# Fitting a minibinder to a strand edge and an aromatic surface

How does a small protein grip a site that is both polar and oily? An exposed strand edge offers backbone groups for hydrogen bonding, while the aromatic rings beside it offer surface to bury. That was the problem posed by our target, a DUF3124 domain-containing protein from Bacteroidota.

The target sequence: MRHISFFSILCLLIFSCEKKQVSLVSEDLTSKVIKPSETPQLSFKEKYYVAAYSDLYYQEGNDKFQCTVILSLRNVSTTDTLYFTTADYYDSNGKLLRNYLKGETLELKPLESAEYIVEKRESLGGVGANFIVEYGTTSTPKNKALIEAINIGNFSQHGFSFKSRAILINE

The starting minibinder, 79 residues long: GVQVEVENPNAELLSANFPSPKKLQILVLFENPKTGRLYLEFFILDLKDFKKTGDGVYELPVPFKADGDKFSFTVIIRV

Folding the sequences together gives this model.
Amino acid sequence: MRHISFFSILCLLIFSCEKKQVSLVSEDLTSKVIKPSETPQLSFKEKYYVAAYSDLYYQEGNDKFQCTVILSLRNVSTTDTLYFTTADYYDSNGKLLRNYLKGETLELKPLESAEYIVEKRESLGGVGANFIVEYGTTSTPKNKALIEAINIGNFSQHGFSFKSRAILINE
Amino acid sequence: GVQVEVENPNAELLSANFPSPKKLQILVLFENPKTGRLYLEFFILDLKDFKKTGDGVYELPVPFKADGDKFSFTVIIRV
């Protein structure tokens, strides 16, 4: 027992100091990504604009505050599968900064979700950044996707967040 | 308990806390209705400046500027 206790204490000290310095925290979405050739014919399709607040004005407009922005895509249906074909991030000038799907399709089975993160160090989008999201289904769904951006900051030790709802684009 | 809110259609209270018995600290997200710009604004308010407006209700109007325009919201404390 004394030998086990001494060895266990030493191992805990080593692991507690070294294991959490570098990690990618986002969930692995590779099992939800399919090729365009595997995507069924989509008879229902919609396109959305989602405001992304990579920056906020603050101090009465004298400065900007960077946020982390998360695009959240949720299939709230218990029966339908949703196919996302576009998830693109644009800056305040309408310049494409990131194509998250890279020509593939994100397949969200019932109650599945996915997220894409714009980290603070990549916040080149400015105060008027946005996402363009397209998805479809094989028939008109009873429940449409929940699409939103979550804007997250930490101001002087106070965490905060607020959401941007998606706006349907009628083209 | 104690509830804190802001009264203005273009303002959202993001955070409120009492860093001391005499102070209220708030973080407010404001949309300027003239420009559509979003502002993050931080205030440290002195509780002695609040005025009683009802049974267990205390209020303080808070001025601020955005885009050179003057705005105000009311902070409401309900006990």

Every structure and binding effect here was computed, and none was measured.

At the start, the binder's fourth strand paired with the backbone of target Tyr57, while leucines from its second, third and fourth strands met a patch rich in phenylalanine. Each design was built on the best so far and compared with it. As we go, residues belong to the binder unless I assign them to the target.

## 1. Tyr39→His

We begin on the fourth strand, where Tyr39 lay against target Tyr57, Glu60 and Gly61. Histidine was predicted to bind far more tightly, and it was carried forward.

The smaller ring packed only on target Tyr57, and target Glu60 traded a hydrogen bond with the backbone of binder Lys65 for backbone pairing with binder Asp67. Less bulk may have let the target's loop settle differently.

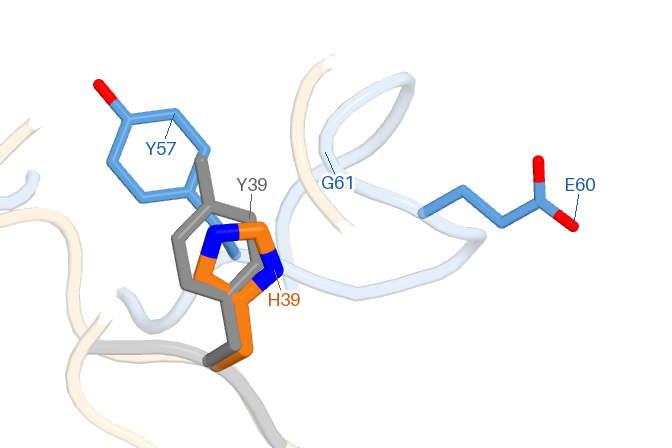
Tyr39→His beside target Tyr57, Glu60 and Gly61, with the old side chain gray, the new one orange and target residues blue. Each close-up shows one of several predicted models, with close polar atoms joined by dashes; the text goes by what most predictions agree on, which may be fewer bonds.

## 2. Leu27→Trp

Leu27, on the third strand, touched target Phe155 and Phe160. With tryptophan there, the design ranked far lower and had no reliable modelled placement. The fused rings were probably too bulky for the space.

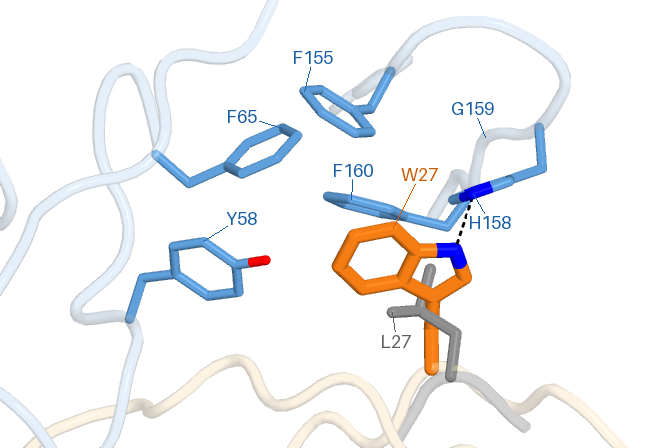
Leu27→Trp with target Tyr58, Phe65, Phe155, His158 and Phe160.

## 3. Leu29→Tyr

Farther along that strand, Leu29 met target Leu56 and Phe162. Tyrosine was predicted to weaken binding greatly. The arrangement of the complex became uncertain, so I can only suggest that a large, polar-tipped ring fitted poorly.

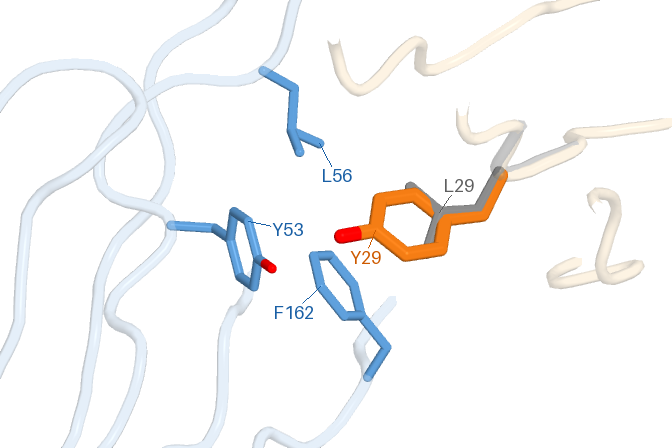
Leu29→Tyr, laid onto the earlier design's pose, with target Tyr53, Leu56 and Phe162.

## 4. Arg37→Trp and Asp67→Ala

Arg37, on the fourth strand, rested on target Tyr57, while Asp67, in a loop, paired with the backbone of target Glu60. Changing both gave a design far inferior by the score.

Yet tryptophan kept the old contact and also reached target Val127 and Gly128, and alanine preserved the backbone bond. The contacts did not explain the loss.

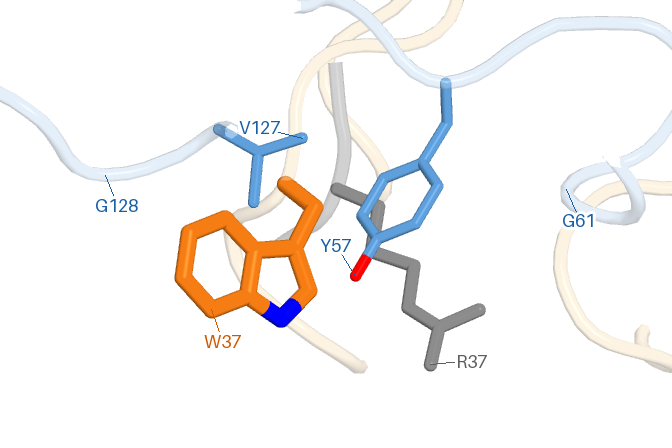
Arg37→Trp with target Tyr57, Gly61, Val127 and Gly128.

## 5. Leu29→Phe

What about phenylalanine where Leu29 touched target Leu56 and Phe162? Predicted binding diminished sharply, and no dependable complex emerged. Since this ring lacks a hydroxyl, the earlier trouble with tyrosine probably involved size or shape.

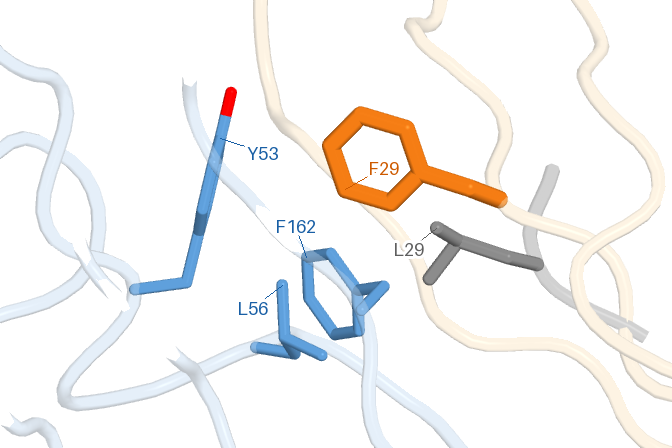
Leu29→Phe with target Tyr53, Leu56 and Phe162.

## 6. Phe42→Gln

Back on the fourth strand, Phe42 leaned on target Phe155. Glutamine was predicted to strengthen binding, and this became the best design so far.

It maintained that contact, and binder Asn17 gained packing against target His158. Perhaps the position was partly exposed, suiting a side chain that could touch a ring while keeping its tip in water.

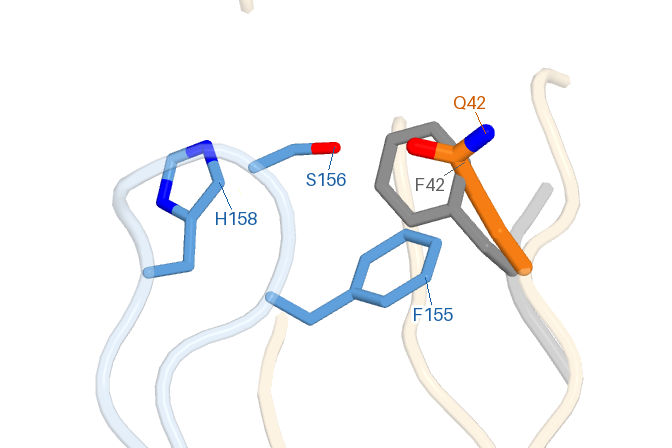
Phe42→Gln with target Phe155, Ser156 and His158.

## 7. Leu29→Phe and Arg37→Met

Here the leucine beside target Leu56 and Phe162 changed along with the arginine on target Tyr57. The pair ranked much lower, with no trustworthy binding geometry. Phenylalanine alone had done the same, so we learned little about methionine.

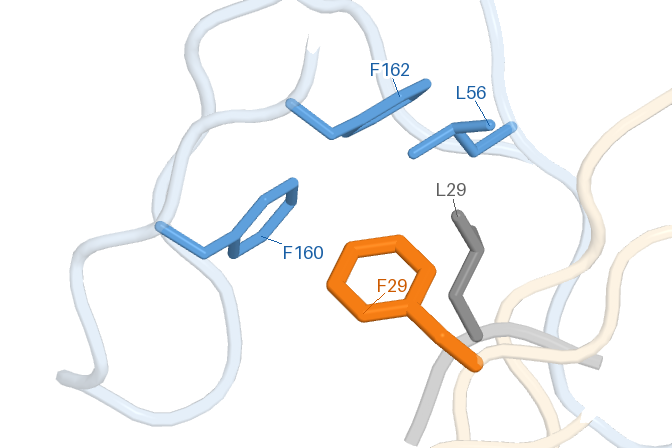
Leu29→Phe with target Leu56, Phe160 and Phe162.

## 8. Leu14→Val, Leu27→His and Gln42→Phe

Leu14, on the second strand, touched target Phe160, Gln42 touched target Phe155, and Leu27 bridged those rings. The new design was predicted to bind far more weakly and could not be placed with confidence. Burying a polar histidine may have been costly, although the changes were not separated.

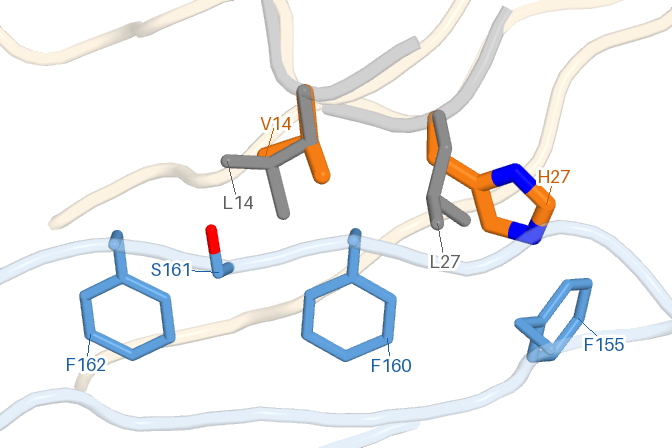
Leu14→Val and Leu27→His, laid onto the earlier design's pose, with target Phe155, Phe160, Ser161 and Phe162.

## 9. Leu14→Glu and Glu41→Leu

Leu14 sat against target Phe160. Glu41, on the fourth strand, packed against target Gln59 and hydrogen-bonded to the target backbone at Gln59 and Glu60. Together the changes were predicted to boost binding, and both were kept.

Each new side chain retained its packing partner. Meanwhile His39 and the backbone of Leu40 gained hydrogen bonds to the backbone of target Gln59, and Leu40 reached target Tyr58. Extended strand pairing plausibly outweighed the lost glutamate bonds.

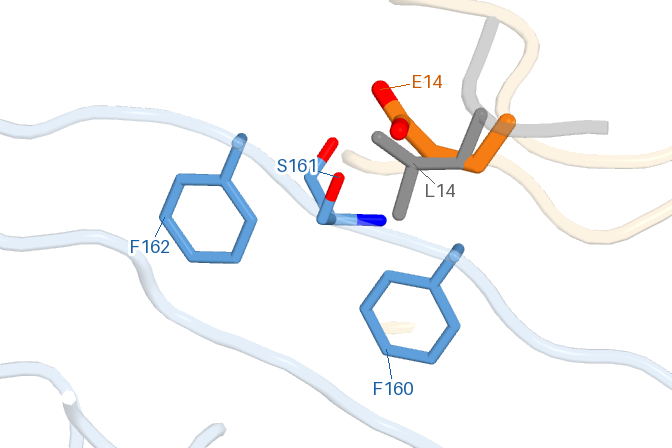
Leu14→Glu with target Phe160, Ser161 and Phe162.

## 10. Leu41→Glu

Now Leu41, lying against target Gln59, went back to glutamate while Glu14 stayed. This ranked far lower.

Glutamate bonded to the backbone of target Glu60 again, but the contacts just gained by His39 and Leu40 disappeared. That pointed to Leu41 as the useful change in design 9, probably because it allowed fuller strand pairing.

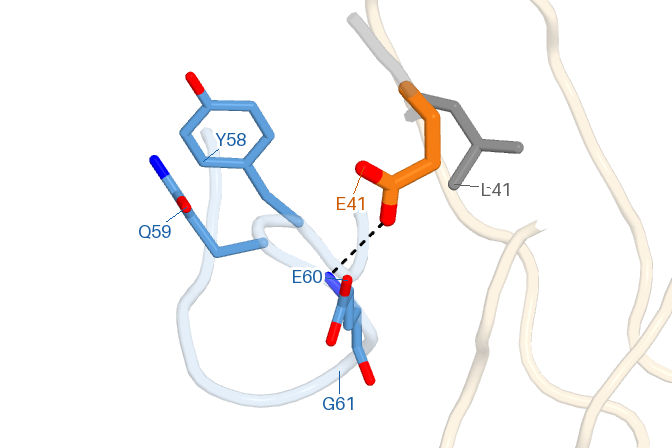
Leu41→Glu with target Tyr58, Gln59, Glu60 and Gly61.

## 11. Leu29→Val

In the best design so far, Leu29 contacted target Phe162. Valine was predicted to bind more weakly, even though it touched the same ring. Its shorter reach may have left unfilled a space that the aromatic side chains had crowded.

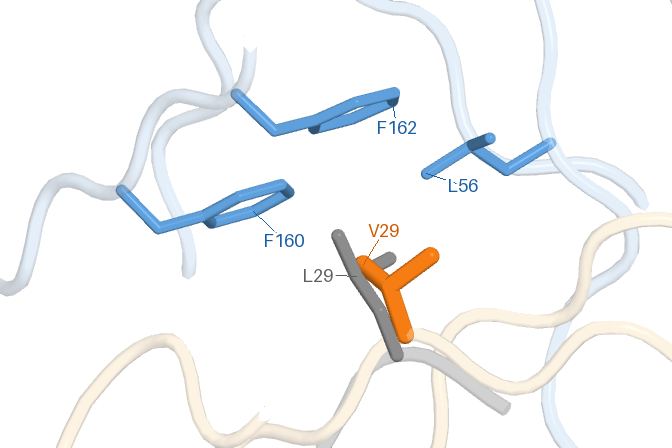
Leu29→Val with target Leu56, Phe160 and Phe162.

## 12. Leu40→Val and Gln42→Phe

Leu40 nestled among target Leu56, Tyr58, Phe65 and Phe160, its backbone paired with target Tyr57 and Gln59. Gln42 touched target Phe155 and bonded through its backbone to target Gln59. The changed design was inferior by the score.

Those backbone bonds survived, and phenylalanine kept glutamine's packing partner. But valine packed only against target Leu56, and Asn17 lost its packing on target His158. Reduced burial was a likely cost, though neither change was tested alone here.

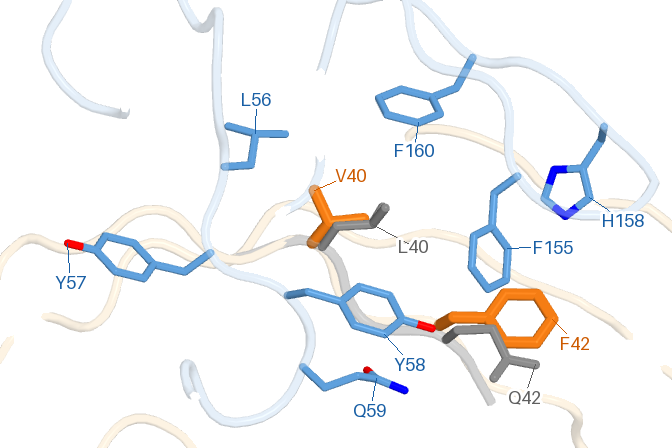
Leu40→Val and Gln42→Phe with target Leu56, Tyr57, Tyr58, Gln59, Phe155 and Phe160.

## 13. Glu14→Leu, Asn17→Ile and Gln25→Asp

On the second strand, Glu14 met target Phe160, and Asn17 packed against and hydrogen-bonded to target His158. Gln25, on the third, only grazed target Phe155 and His158. This combination ranked higher, and all three changes were carried forward.

Leu14 kept the contact with target Phe160, Ile17 lay against target Gln157 and His158, and Asp25 both touched and hydrogen-bonded to that histidine. Ser15 now did likewise, and Leu27 reached it too, although Leu40 lost target Tyr58. Enclosing the histidine may have helped, as may restoring an oily side chain at position 14.

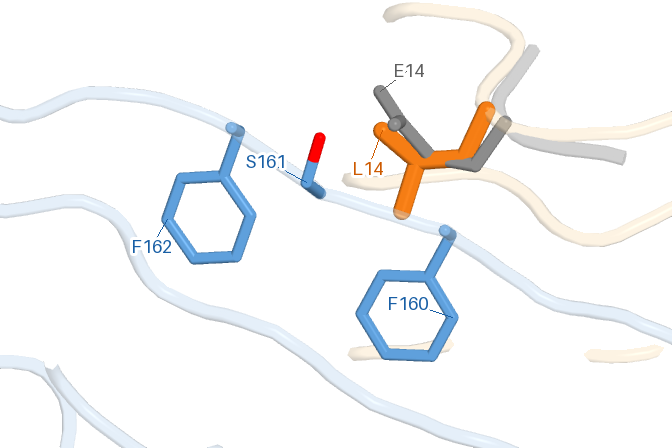
Glu14→Leu with target Phe160, Ser161 and Phe162.

## 14. Val2→Gln, Ile17→Lys and His39→Phe

Val2, in a loop, had no lasting contact with the target. Ile17 touched target Gln157 and His158, while His39 rested on target Tyr57 and bonded to the backbone of target Gln59. These changes were predicted to diminish binding greatly.

Gln2 stayed uninvolved, and lysine bonded to the backbone of target Gln157. Phenylalanine lost histidine's hydrogen bond and covered target Tyr57, Glu60 and Gly61, as tyrosine once had. I suspect that ring, but cannot single it out.

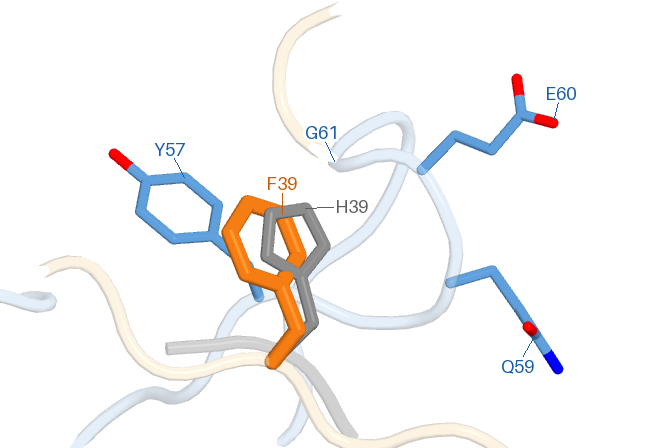
His39→Phe with target Tyr57, Gln59, Glu60 and Gly61.

## 15. Arg37→Tyr

Next, tyrosine replaced the arginine lying on target Tyr57. It was predicted to weaken binding. The packing partner was unchanged, so the contacts gave no explanation, although arginine's positive charge might have suited the aromatic face better.

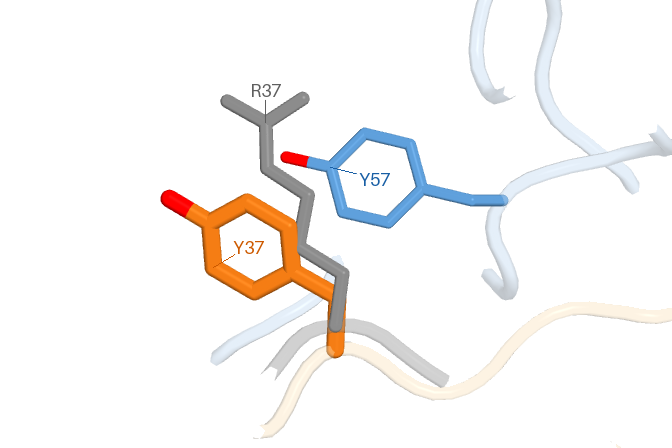
Arg37→Tyr with target Tyr57.

## 16. Leu27→Ser, Arg37→Met and Ala66→Asn

By now Leu27 touched target Phe155, His158 and Phe160. Arg37 remained on target Tyr57, and Ala66, on the sixth strand, brushed target Glu60. With all three changed, the design ranked much lower.

Serine scarcely reached target His158, methionine stayed on target Tyr57, and asparagine skimmed target Gln59 and Glu60. Leu38 also lost its backbone bond to target Tyr57 and its packing on target Phe162. Uncovering the aromatic patch probably contributed.

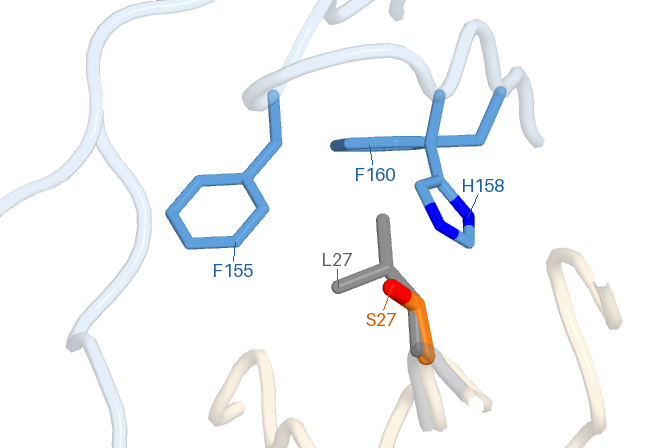
Leu27→Ser with target Phe155, His158 and Phe160.

## 17. Ile17→Lys, His39→Phe and Gln42→His

Ile17 lay against target Gln157 and His158. His39 and Gln42 touched target Tyr57 and Phe155 respectively, and each bonded to target Gln59. The resulting design was predicted to bind much more weakly.

His42 preserved glutamine's contacts, and lysine again bonded to target Gln157. Phenylalanine spread over the target loop without histidine's hydrogen bond, and Asp67 lost its pairing with target Glu60. The resemblance to design 14 cast suspicion on the shared changes without distinguishing them.

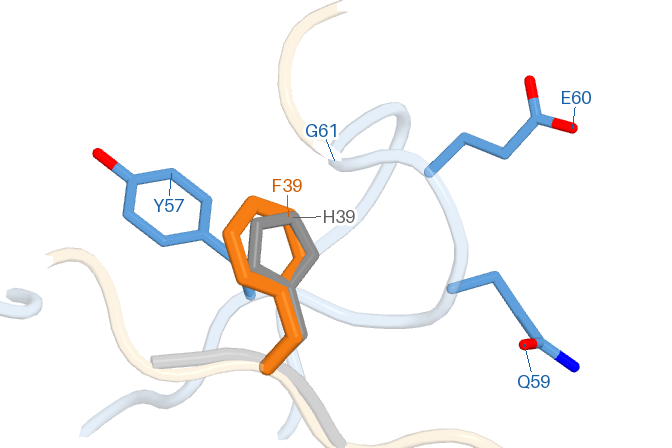
His39→Phe with target Tyr57, Gln59, Glu60 and Gly61.

## 18. Arg37→Ile

Consider isoleucine in place of Arg37, against target Tyr57. This design ranked lower.

The packing remained and Gln42 gained a hydrogen bond to target Tyr58, but Leu38 lost its backbone bond to target Tyr57. Branching near the backbone may have disturbed the pairing, on top of any cost of removing arginine.

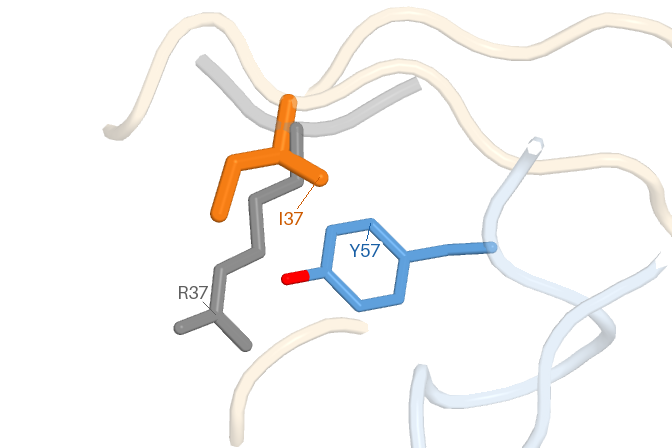
Arg37→Ile with target Tyr57.

## What this target wants from a binder

The overall best was design 13, which ranked far higher than the start and had a confidently predicted interface. It carried Asn17→Ile, Gln25→Asp, Tyr39→His, Glu41→Leu and Phe42→Gln, with position 14 back at leucine.

Its sequence: GVQVEVENPNAELLSAIFPSPKKLDILVLFENPKTGRLHLLQFILDLKDFKKTGDGVYELPVPFKADGDKFSFTVIIRV

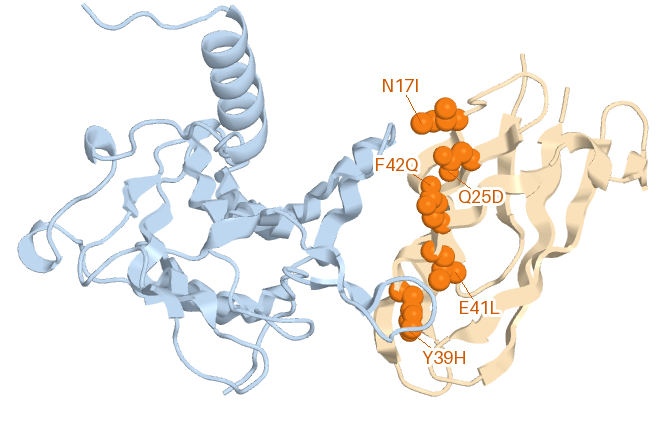
The whole final complex, with the target pale blue, the binder pale orange and side chains that differ from the start as orange spheres.

So what should you take away? The predictions favored an extended backbone pairing, with Leu38 and Leu40 bonded to target Tyr57, Leu40 also to target Gln59, and Asp67 to target Glu60. Along that edge they preferred arginine at 37, histidine at 39, leucine at 41 and glutamine at 42.

Over the target's Leu56, Phe65, Phe155, Phe160 and Phe162, they favored a layer of leucines at 14, 27, 29, 38 and 40. The evidence was clearest at 29, where both larger and smaller replacements ranked lower; position 14 tolerated glutamate, and 38 was never varied. Around target His158, the preferred design combined packing from Ile17 with hydrogen bonds from Ser15 and Asp25.

The predictions argued against large rings at 27, 29 and 39, glutamate at 41, and replacing Arg37. Combined changes also cautioned against shortening Leu27 or Leu40. Overall, they favored side chains that covered the aromatic surface while leaving the backbones free to pair.